Tuning a minibinder against a cupin protein

Our target is a cupin domain-containing protein from Chloroflexota.

Here is its sequence: MLRRLDPERELVTFDGSRIVEVLGRVATDNAAMSVARIVMPAGRGQPLRRNRFHEVLIVVEGSCEVALPTGTLVLRPNDVLELPALTLYAECGGANGCVAWAICTPAFSRDLVEFLA

And here is the minibinder we start from: MKRLPEEVKERFRRGARRKAERNYPDGEVSRLLLSRLDKYLEGIDEEAREILRFYARVVLKDPEAERRVREYE

Co-folded model of the target and the binder:
């Protein structure tokens, strides 16, 4: 089934990121996986976190910085980052912001995200 | 693991406040994040120390804070 972005489903997070789920618990009642488009503002980011889902982040436009225990990565268009469950990380948009897709298995839920500091 | 001295905890708090003021002008978000940090600062378990070391290195970018945490392991 074709899925399209629905601007009326856009959520704005406390760091200013804009998120539209196209597949998942809310959009399609799918608990097995979710797919969302994320627009991250430049230079602002989310706190240190870990998730109880496996995440794949795919950058489409701009850049994203992802801080990991092993070092900081800069993701550029067409980069794919795999973040296994329980990985400690922090992310923020680069100097010109970032447009990315996030794929989560199982599907994203706020209850599966732990913000740490 | 040993408890962190107050001076080490205060180093983390100062860095975290500066970061929070810059990134989260909404005081409610800042208070929540600082409260979670305090929980780890009072901890003596490996998980708390792993989080503090990572926070010092990549969020605060403060190698001395990271070094001080290691001294109490």
């Amino acid at each position: 089934m074709l899925r399209r972005l629905d601007p009326e489903r856009e959520l704005v997070t406390f760091d200013g990121s804009r998120i539209v789920e196209v597949l998942g618990r809310v959009a399609t009642d799918n608990a097995a996986m979710s797919v969302a488009r994320i627009v991250m503002p430049a230079g602002r980011g989310q706190p240190l976190r870990r998730n109880r889902f496996h995440e794949v982040l795919i950058v489409v436009e701009g850049s994203c910085e992802v801080a990991l225990p092993t070092g900081t990565l800069v993701l550029r268009p067409n980069d794919v980052l795999e973040l296994p469950a329980l990985t400690l990380y922090a992310e923020c948009g680069g100097a010109n912001g970032c447009v990315a897709w996030a794929i989560c298995t199982p599907a994203f839920s706020r209850d599966l995200v732990e913000f740490l500091a | 693991m040993k408890r962190l001295p107050e001076e080490v905890k205060e180093r983390f708090r100062r860095g975290a406040r500066r970061k929070a003021e810059r990134n989260y002008p909404d005081g409610e978000v800042s208070r929540l994040l600082l409260s979670r940090l305090d929980k780890y600062l009072e901890g003596i378990d490996e998980e708390a120390r792993e989080i503090l070391r990572f926070y010092a290195r990549v969020v605060l970018k403060d190698p001395e804070a990271e070094r001080r945490v290691r001294e109490y392991e």

Every structure here is predicted, and every verdict on binding is computed from those modelled interfaces rather than measured.

We begin with R36K, in the binder's second helix, and predicted affinity stays about the same. The arginine hydrogen-bonds to the backbone of target F115 and rests against target L116. Lysine, also long and positively charged, does both jobs and leans on F115 as well, while binder N23 picks up a backbone hydrogen bond to target R44. The extra contacts bring no clear advantage, so the starting design remains the template, the best design so far, on which we make the next mutation.

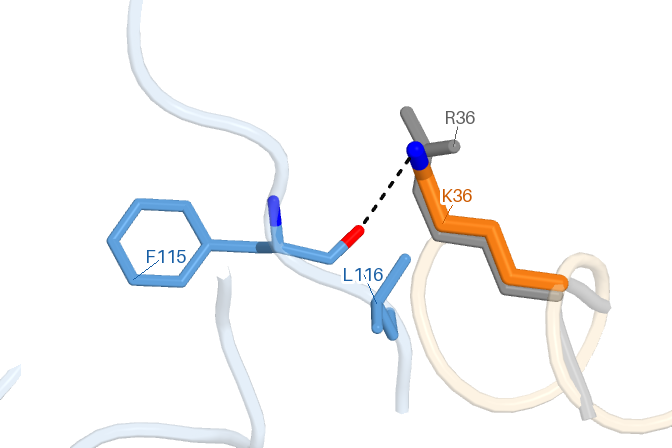
R36K beside target F115 and L116, with the old side chain in gray, the new one in orange and target residues in blue. The close-ups each come from a single predicted structure, whose polar contacts are dashed; the text follows the consensus of the predictions, so the two can differ.

Round two is R57S, in the third helix, with essentially no change in predicted binding. The arginine reaches the backbone of target P69 with a hydrogen bond, whereas the short serine makes no lasting contact. That bond seems to be worth little, perhaps because water can take its place. The template keeps R57.

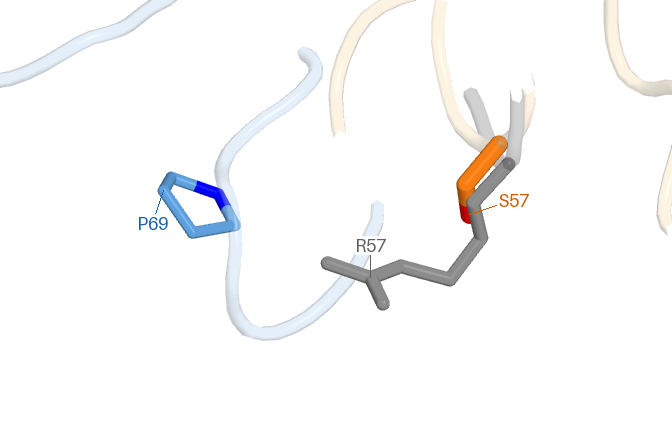
R57S, shown with target P69.

In round three we try P25Y/Y40L, and the pair gives a predicted gain. Proline 25, in the loop after the first helix, has no stable contact with the target. Tyrosine there lies against target F14 and P47 and hydrogen-bonds to the backbone of G45, taking over all of these from binder Y24. Y24 now sits against target R44, and binder N23 touches G45 and bonds to its backbone. In the second helix, meanwhile, L40 only grazes target L116, where Y40 makes real contact. The rearranged loop is a tempting explanation, but we cannot separate the two mutations. Both go into the template.

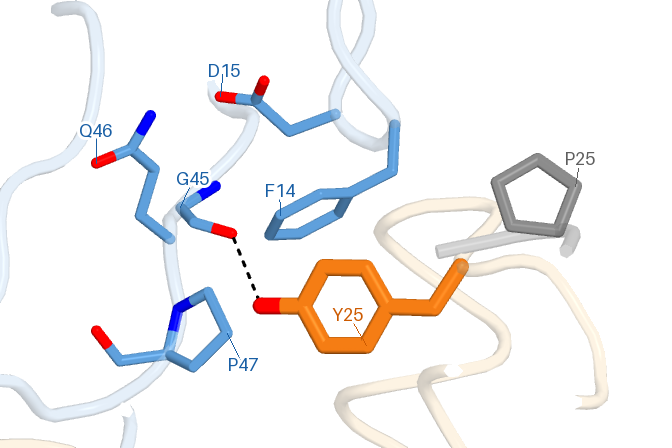
P25Y with target F14, D15, G45, Q46 and P47, the old binder overlaid on the new pose.

Round four, D26E in the same loop, brings a large predicted loss. The aspartate only brushes target F14, yet with glutamate the binder has no reliable placement on the target. The charge is the same and the side chain is just one carbon longer. The contacts do not explain this, though aspartate may help shape the loop. We keep D26.

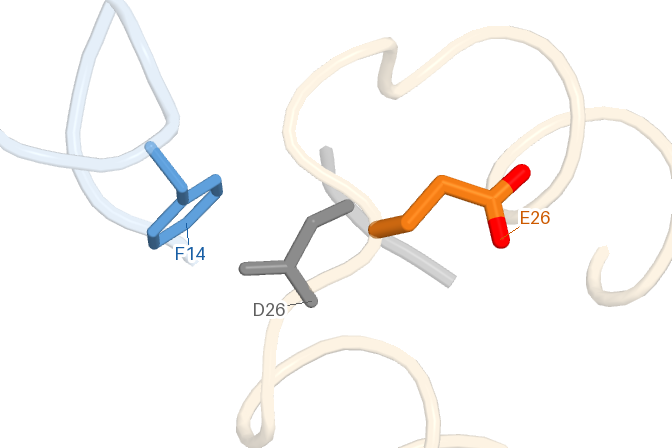
D26E next to target F14.

Next comes I51W, in the third helix, and predicted affinity is far lower. Isoleucine makes only glancing contact with target L48 and L88, and with tryptophan no convincing complex emerges. Light contact evidently need not mean spare room: the bulky rings may simply not fit beside those leucines. The mutation is dropped.

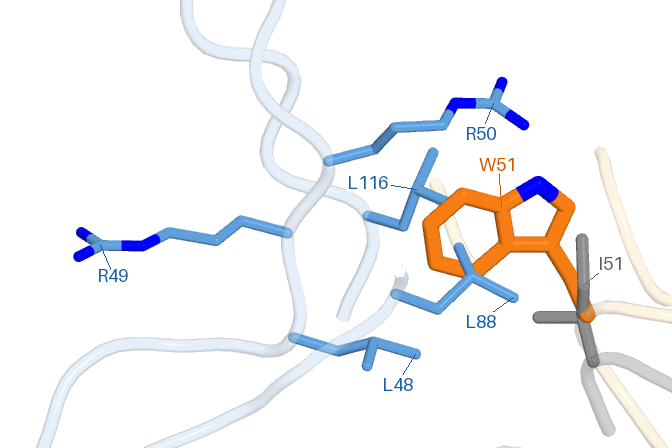
I51W among target L48, R49, R50, L88 and L116.

Round six takes us back to the loop with Y24N, which is predicted to bind about as well as the template. Tyrosine rests against target R44, and the smaller, polar asparagine does too. With binder Y25 now covering target F14 and P47, an aromatic ring at position 24 appears dispensable. There is no gain to carry forward, so Y24 stays.

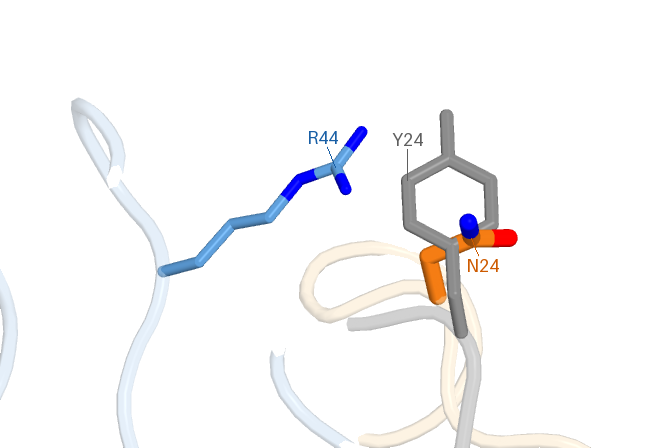
Y24N alongside target R44.

With R36Q, in round seven, predicted affinity holds level. Glutamine preserves both the hydrogen bond to the backbone of target F115 and the contact with L116. Since arginine, lysine and neutral glutamine all serve, this second-helix position apparently does not need a positive charge. The template is unchanged.

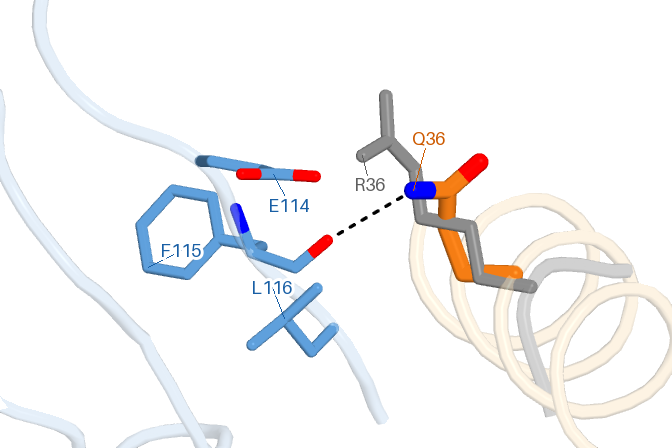
R36Q with target E114, F115 and L116.

Round eight is F54V, in the third helix, and the design is predicted to bind better. Phenylalanine spreads across target L48, A67, L68, P69 and L88, while valine here retains just P69 and L88. But its neighbors move in: binder I51 now meets target L116, and binder V59 meets target L48, although binder R36 lets go of L116. A plausible reading is that the smaller hydrophobic side chain lets the whole helix settle more snugly. V54 joins the template.

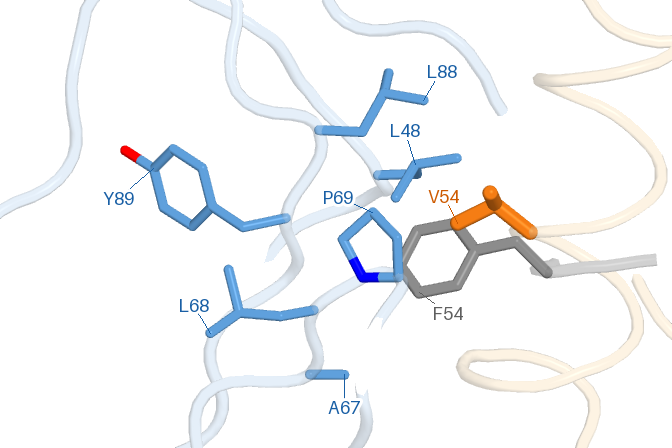
F54V against target L48, A67, L68, P69, L88 and Y89.

At that same position, V54W produces a large predicted loss. Valine's contacts with target P69 and L88 give way to a complex that cannot be modelled with confidence. The order is now valine, then phenylalanine, then tryptophan, which suggests that bulk is a liability on this hydrophobic patch. We stay with valine.

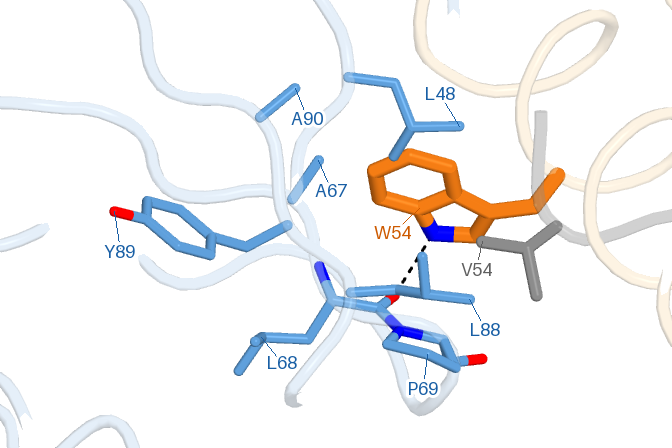
V54W with surrounding target residues, including L48, P69 and L88.

Round ten makes L33V, in the second helix, and predicted affinity is lower. Both side chains touch target P47 and A117, so the partners alone do not tell us why. Valine is shorter and may fill the space against these small nonpolar residues less completely. The template retains L33.

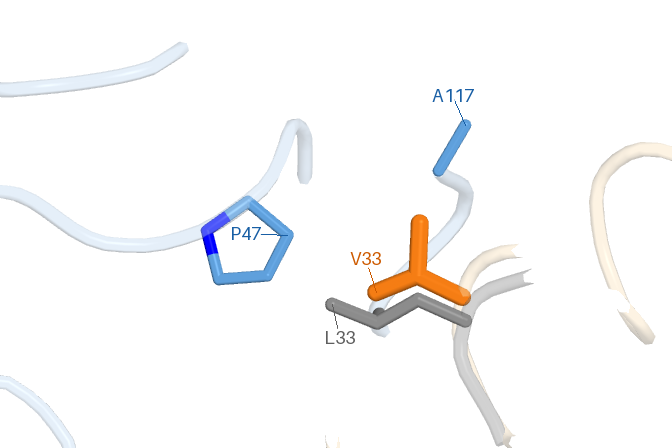
L33V beside target P47 and A117.

In round eleven, K19R/Y55K is predicted to bind far worse. In the template, K19 on the first helix skims target Q46 and P47, and Y55 on the third lies against target L48 and A117. The variant finds no dependable binding position. Replacing an aromatic ring with a charge on a nonpolar surface is the likelier cause, but the mutations come together and we cannot assign the blame. Neither is kept.

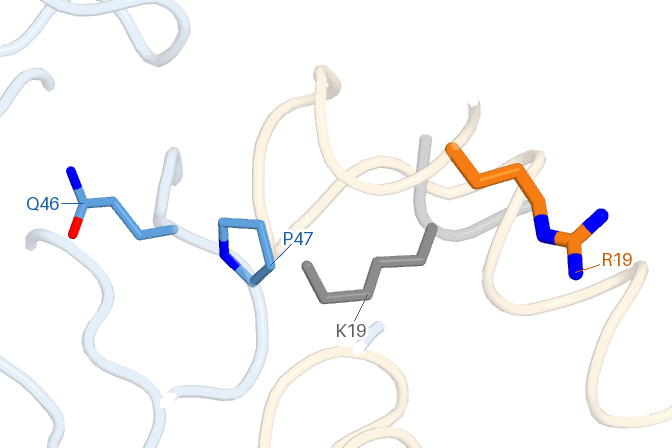
K19R near target Q46 and P47, the variant overlaid on the earlier design's pose.

Round twelve, I51L, comes out as a predicted loss. By now the third-helix isoleucine sits against target L88 and L116, and leucine reaches the same residues. These side chains have the same size and differ in where they branch, so the likely issue is the fine shape of the fit. I51 remains.

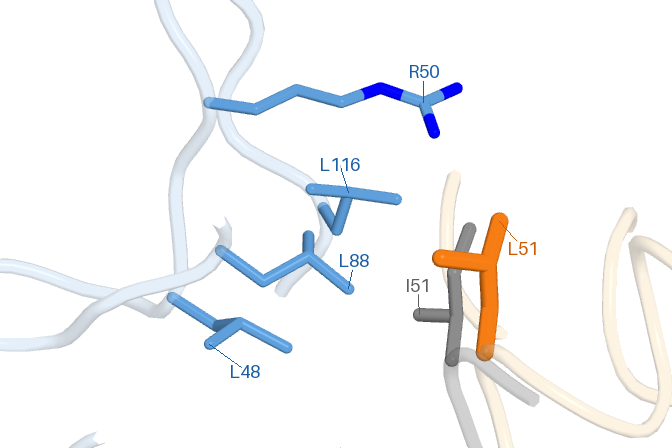
I51L among target L48, R50, L88 and L116.

The reverse swap in the second helix, L37I, lowers predicted affinity. Either residue touches target A117, and binder R36 even regains its contact with target L116, so the contacts offer no explanation. Branching close to the backbone may suit this helix, or the fit against alanine, less well. We keep the leucine.

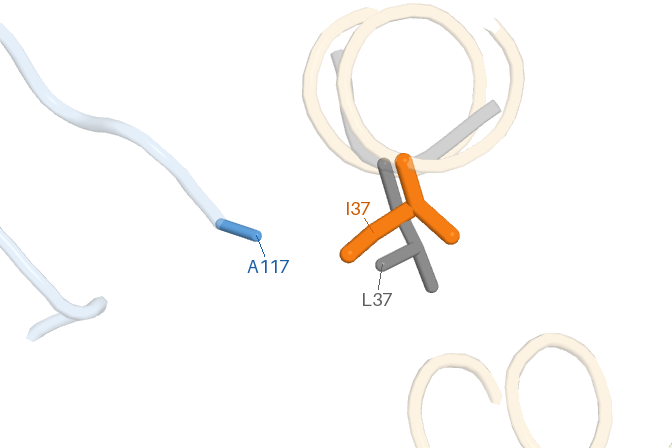
L37I next to target A117.

Round fourteen tries I51F, and the predicted loss is large. Where isoleucine nestles against target L88 and L116, phenylalanine leaves the binder without a well-defined placement. Both aromatic replacements at this position cost much more than leucine does, which points to a tight space suited to a compact aliphatic side chain. The template stands.

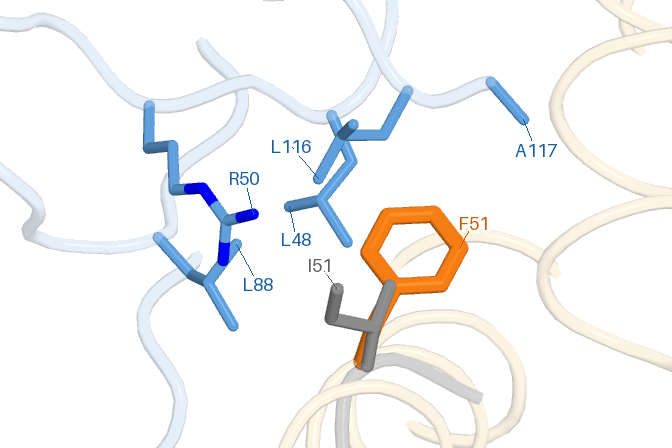
I51F with target L48, R50, L88, L116 and A117.

Further along the third helix, R57Y sends predicted affinity far lower. Arginine hydrogen-bonds to the backbone of target P69, and the tyrosine variant yields no trustworthy complex. Remember that serine gives up that bond at no evident cost, albeit in an earlier template. The trouble is therefore more likely the rigid ring we add than the bond we remove. R57 stays.

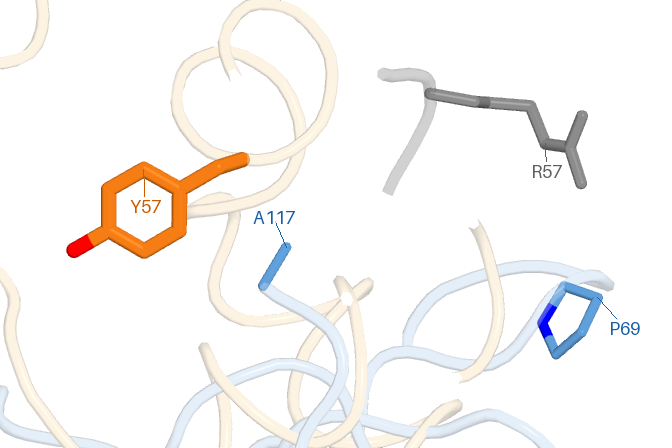
R57Y with target P69 and A117, the variant superimposed on the earlier design's pose.

Round sixteen is K19W, in the first helix, and it gives a large predicted gain. Lysine hardly reaches target Q46 and P47, whereas tryptophan lies along G45, Q46 and P47. Glycine leaves the backbone accessible and proline offers a nonpolar ring, so this target loop probably makes a good seat for a broad aromatic face. The binder's loop adjusts too: Y24 trades its packing against target R44 for a backbone hydrogen bond to it, and Y25 leaves target P47 and picks up D15. W19 enters the template.

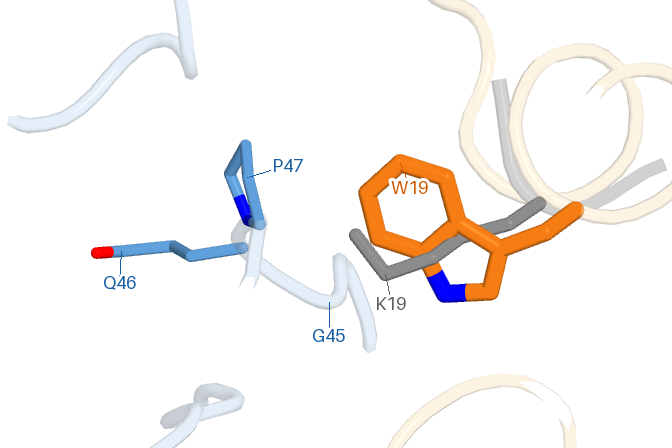
K19W beside target G45, Q46 and P47.

Then we have Y25V/V54R, for which predicted affinity is far lower. In the template, Y25 touches target F14, D15 and R44 and bonds to the backbone of G45, while V54 now sits against target L48, P69 and L88. The variant cannot be placed with any certainty. Valine lacks tyrosine's reach and hydroxyl, and arginine brings bulk and charge to a hydrophobic patch. Either could be responsible, and both are discarded.

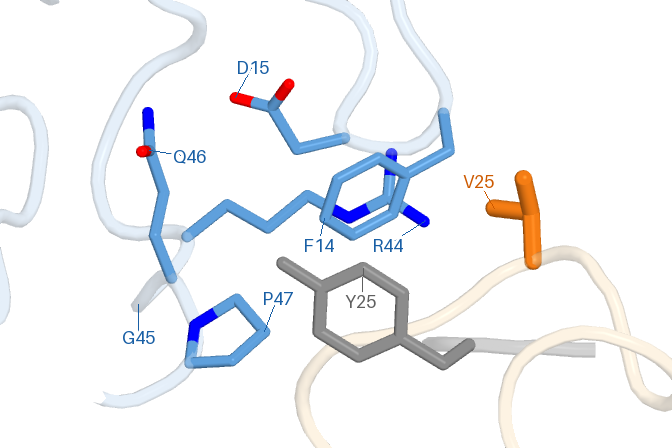
Y25V with target F14, D15 and R44 through P47, the variant overlaid on the earlier design's pose.

Round eighteen, E47Y in the third helix, is predicted to bind worse. Glutamate forms a salt bridge with target R50. Tyrosine lies against that arginine and hydrogen-bonds to both it and target E114, but carries no charge. The new contacts apparently do not make up for the lost ion pair, so we keep E47.

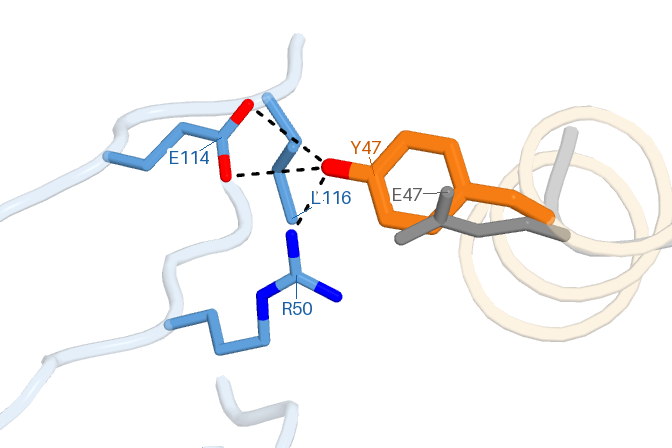
E47Y with target R50, E114 and L116.

In round nineteen, L37R in the second helix leads to a large predicted loss. Leucine presses against target A117, while arginine only grazes L116 and A117. Over in the loop, binder Y24 also loses its backbone hydrogen bond to target R44. A long, charged side chain seems a poor match for this small nonpolar spot, and the template keeps L37.

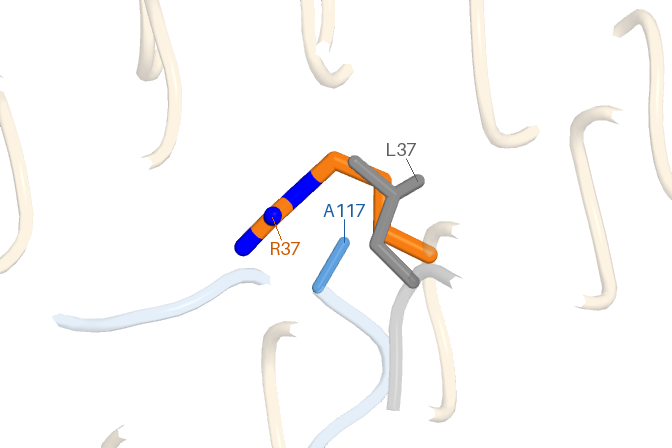
L37R alongside target A117.

That leaves K19W/P25Y/Y40L/F54V as our best design, with a confidently modelled interface and far higher predicted affinity than the start.

Here is its sequence: MKRLPEEVKERFRRGARRWAERNYYDGEVSRLLLSRLDKLLEGIDEEAREILRVYARVVLKDPEAERRVREYE

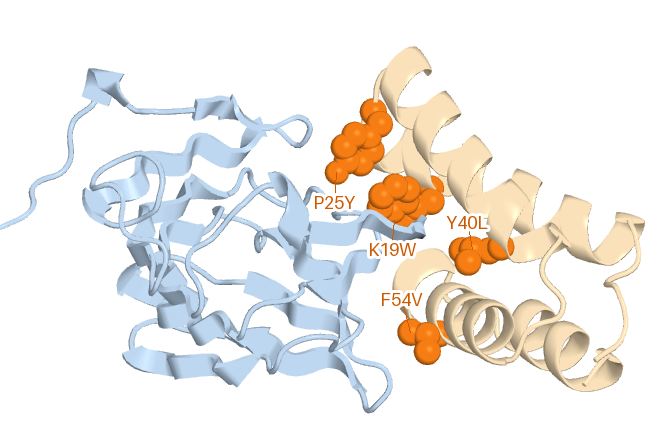
The whole final complex, with the target in pale blue, the binder in pale orange and side chains that differ from the start as orange spheres.

So what does this target want from a binder? Around its F14 and its loop from R44 to P47, the predictions favor aromatic side chains. Tryptophan at binder position 19 is the clearest case. Tyrosine at 25 adds packing and a hydrogen bond to the target backbone, although we only see it changed together with another mutation. The neighboring binder D26 is best left alone.

Across the hydrophobic surface formed by target P47, L48, P69, L88, L116 and A117, the predictions favor aliphatic residues of the right shape: leucine at binder positions 33 and 37, isoleucine at 51 and a small valine at 54. Binder Y55 covers part of this surface and looks worth preserving, and binder E47 supplies the preferred negative charge opposite target R50. There is more freedom elsewhere on the binder, with asparagine tolerated at 24, lysine or glutamine at 36, and serine at 57.

The predictions argue against aromatic bulk at binder positions 51, 54 and 57, against arginine at 37 and, less certainly, against positive charge at 54 and 55. They also counsel care with conservative swaps at 33, 37 and 51, where a side chain can keep all of its target partners and still lose predicted affinity.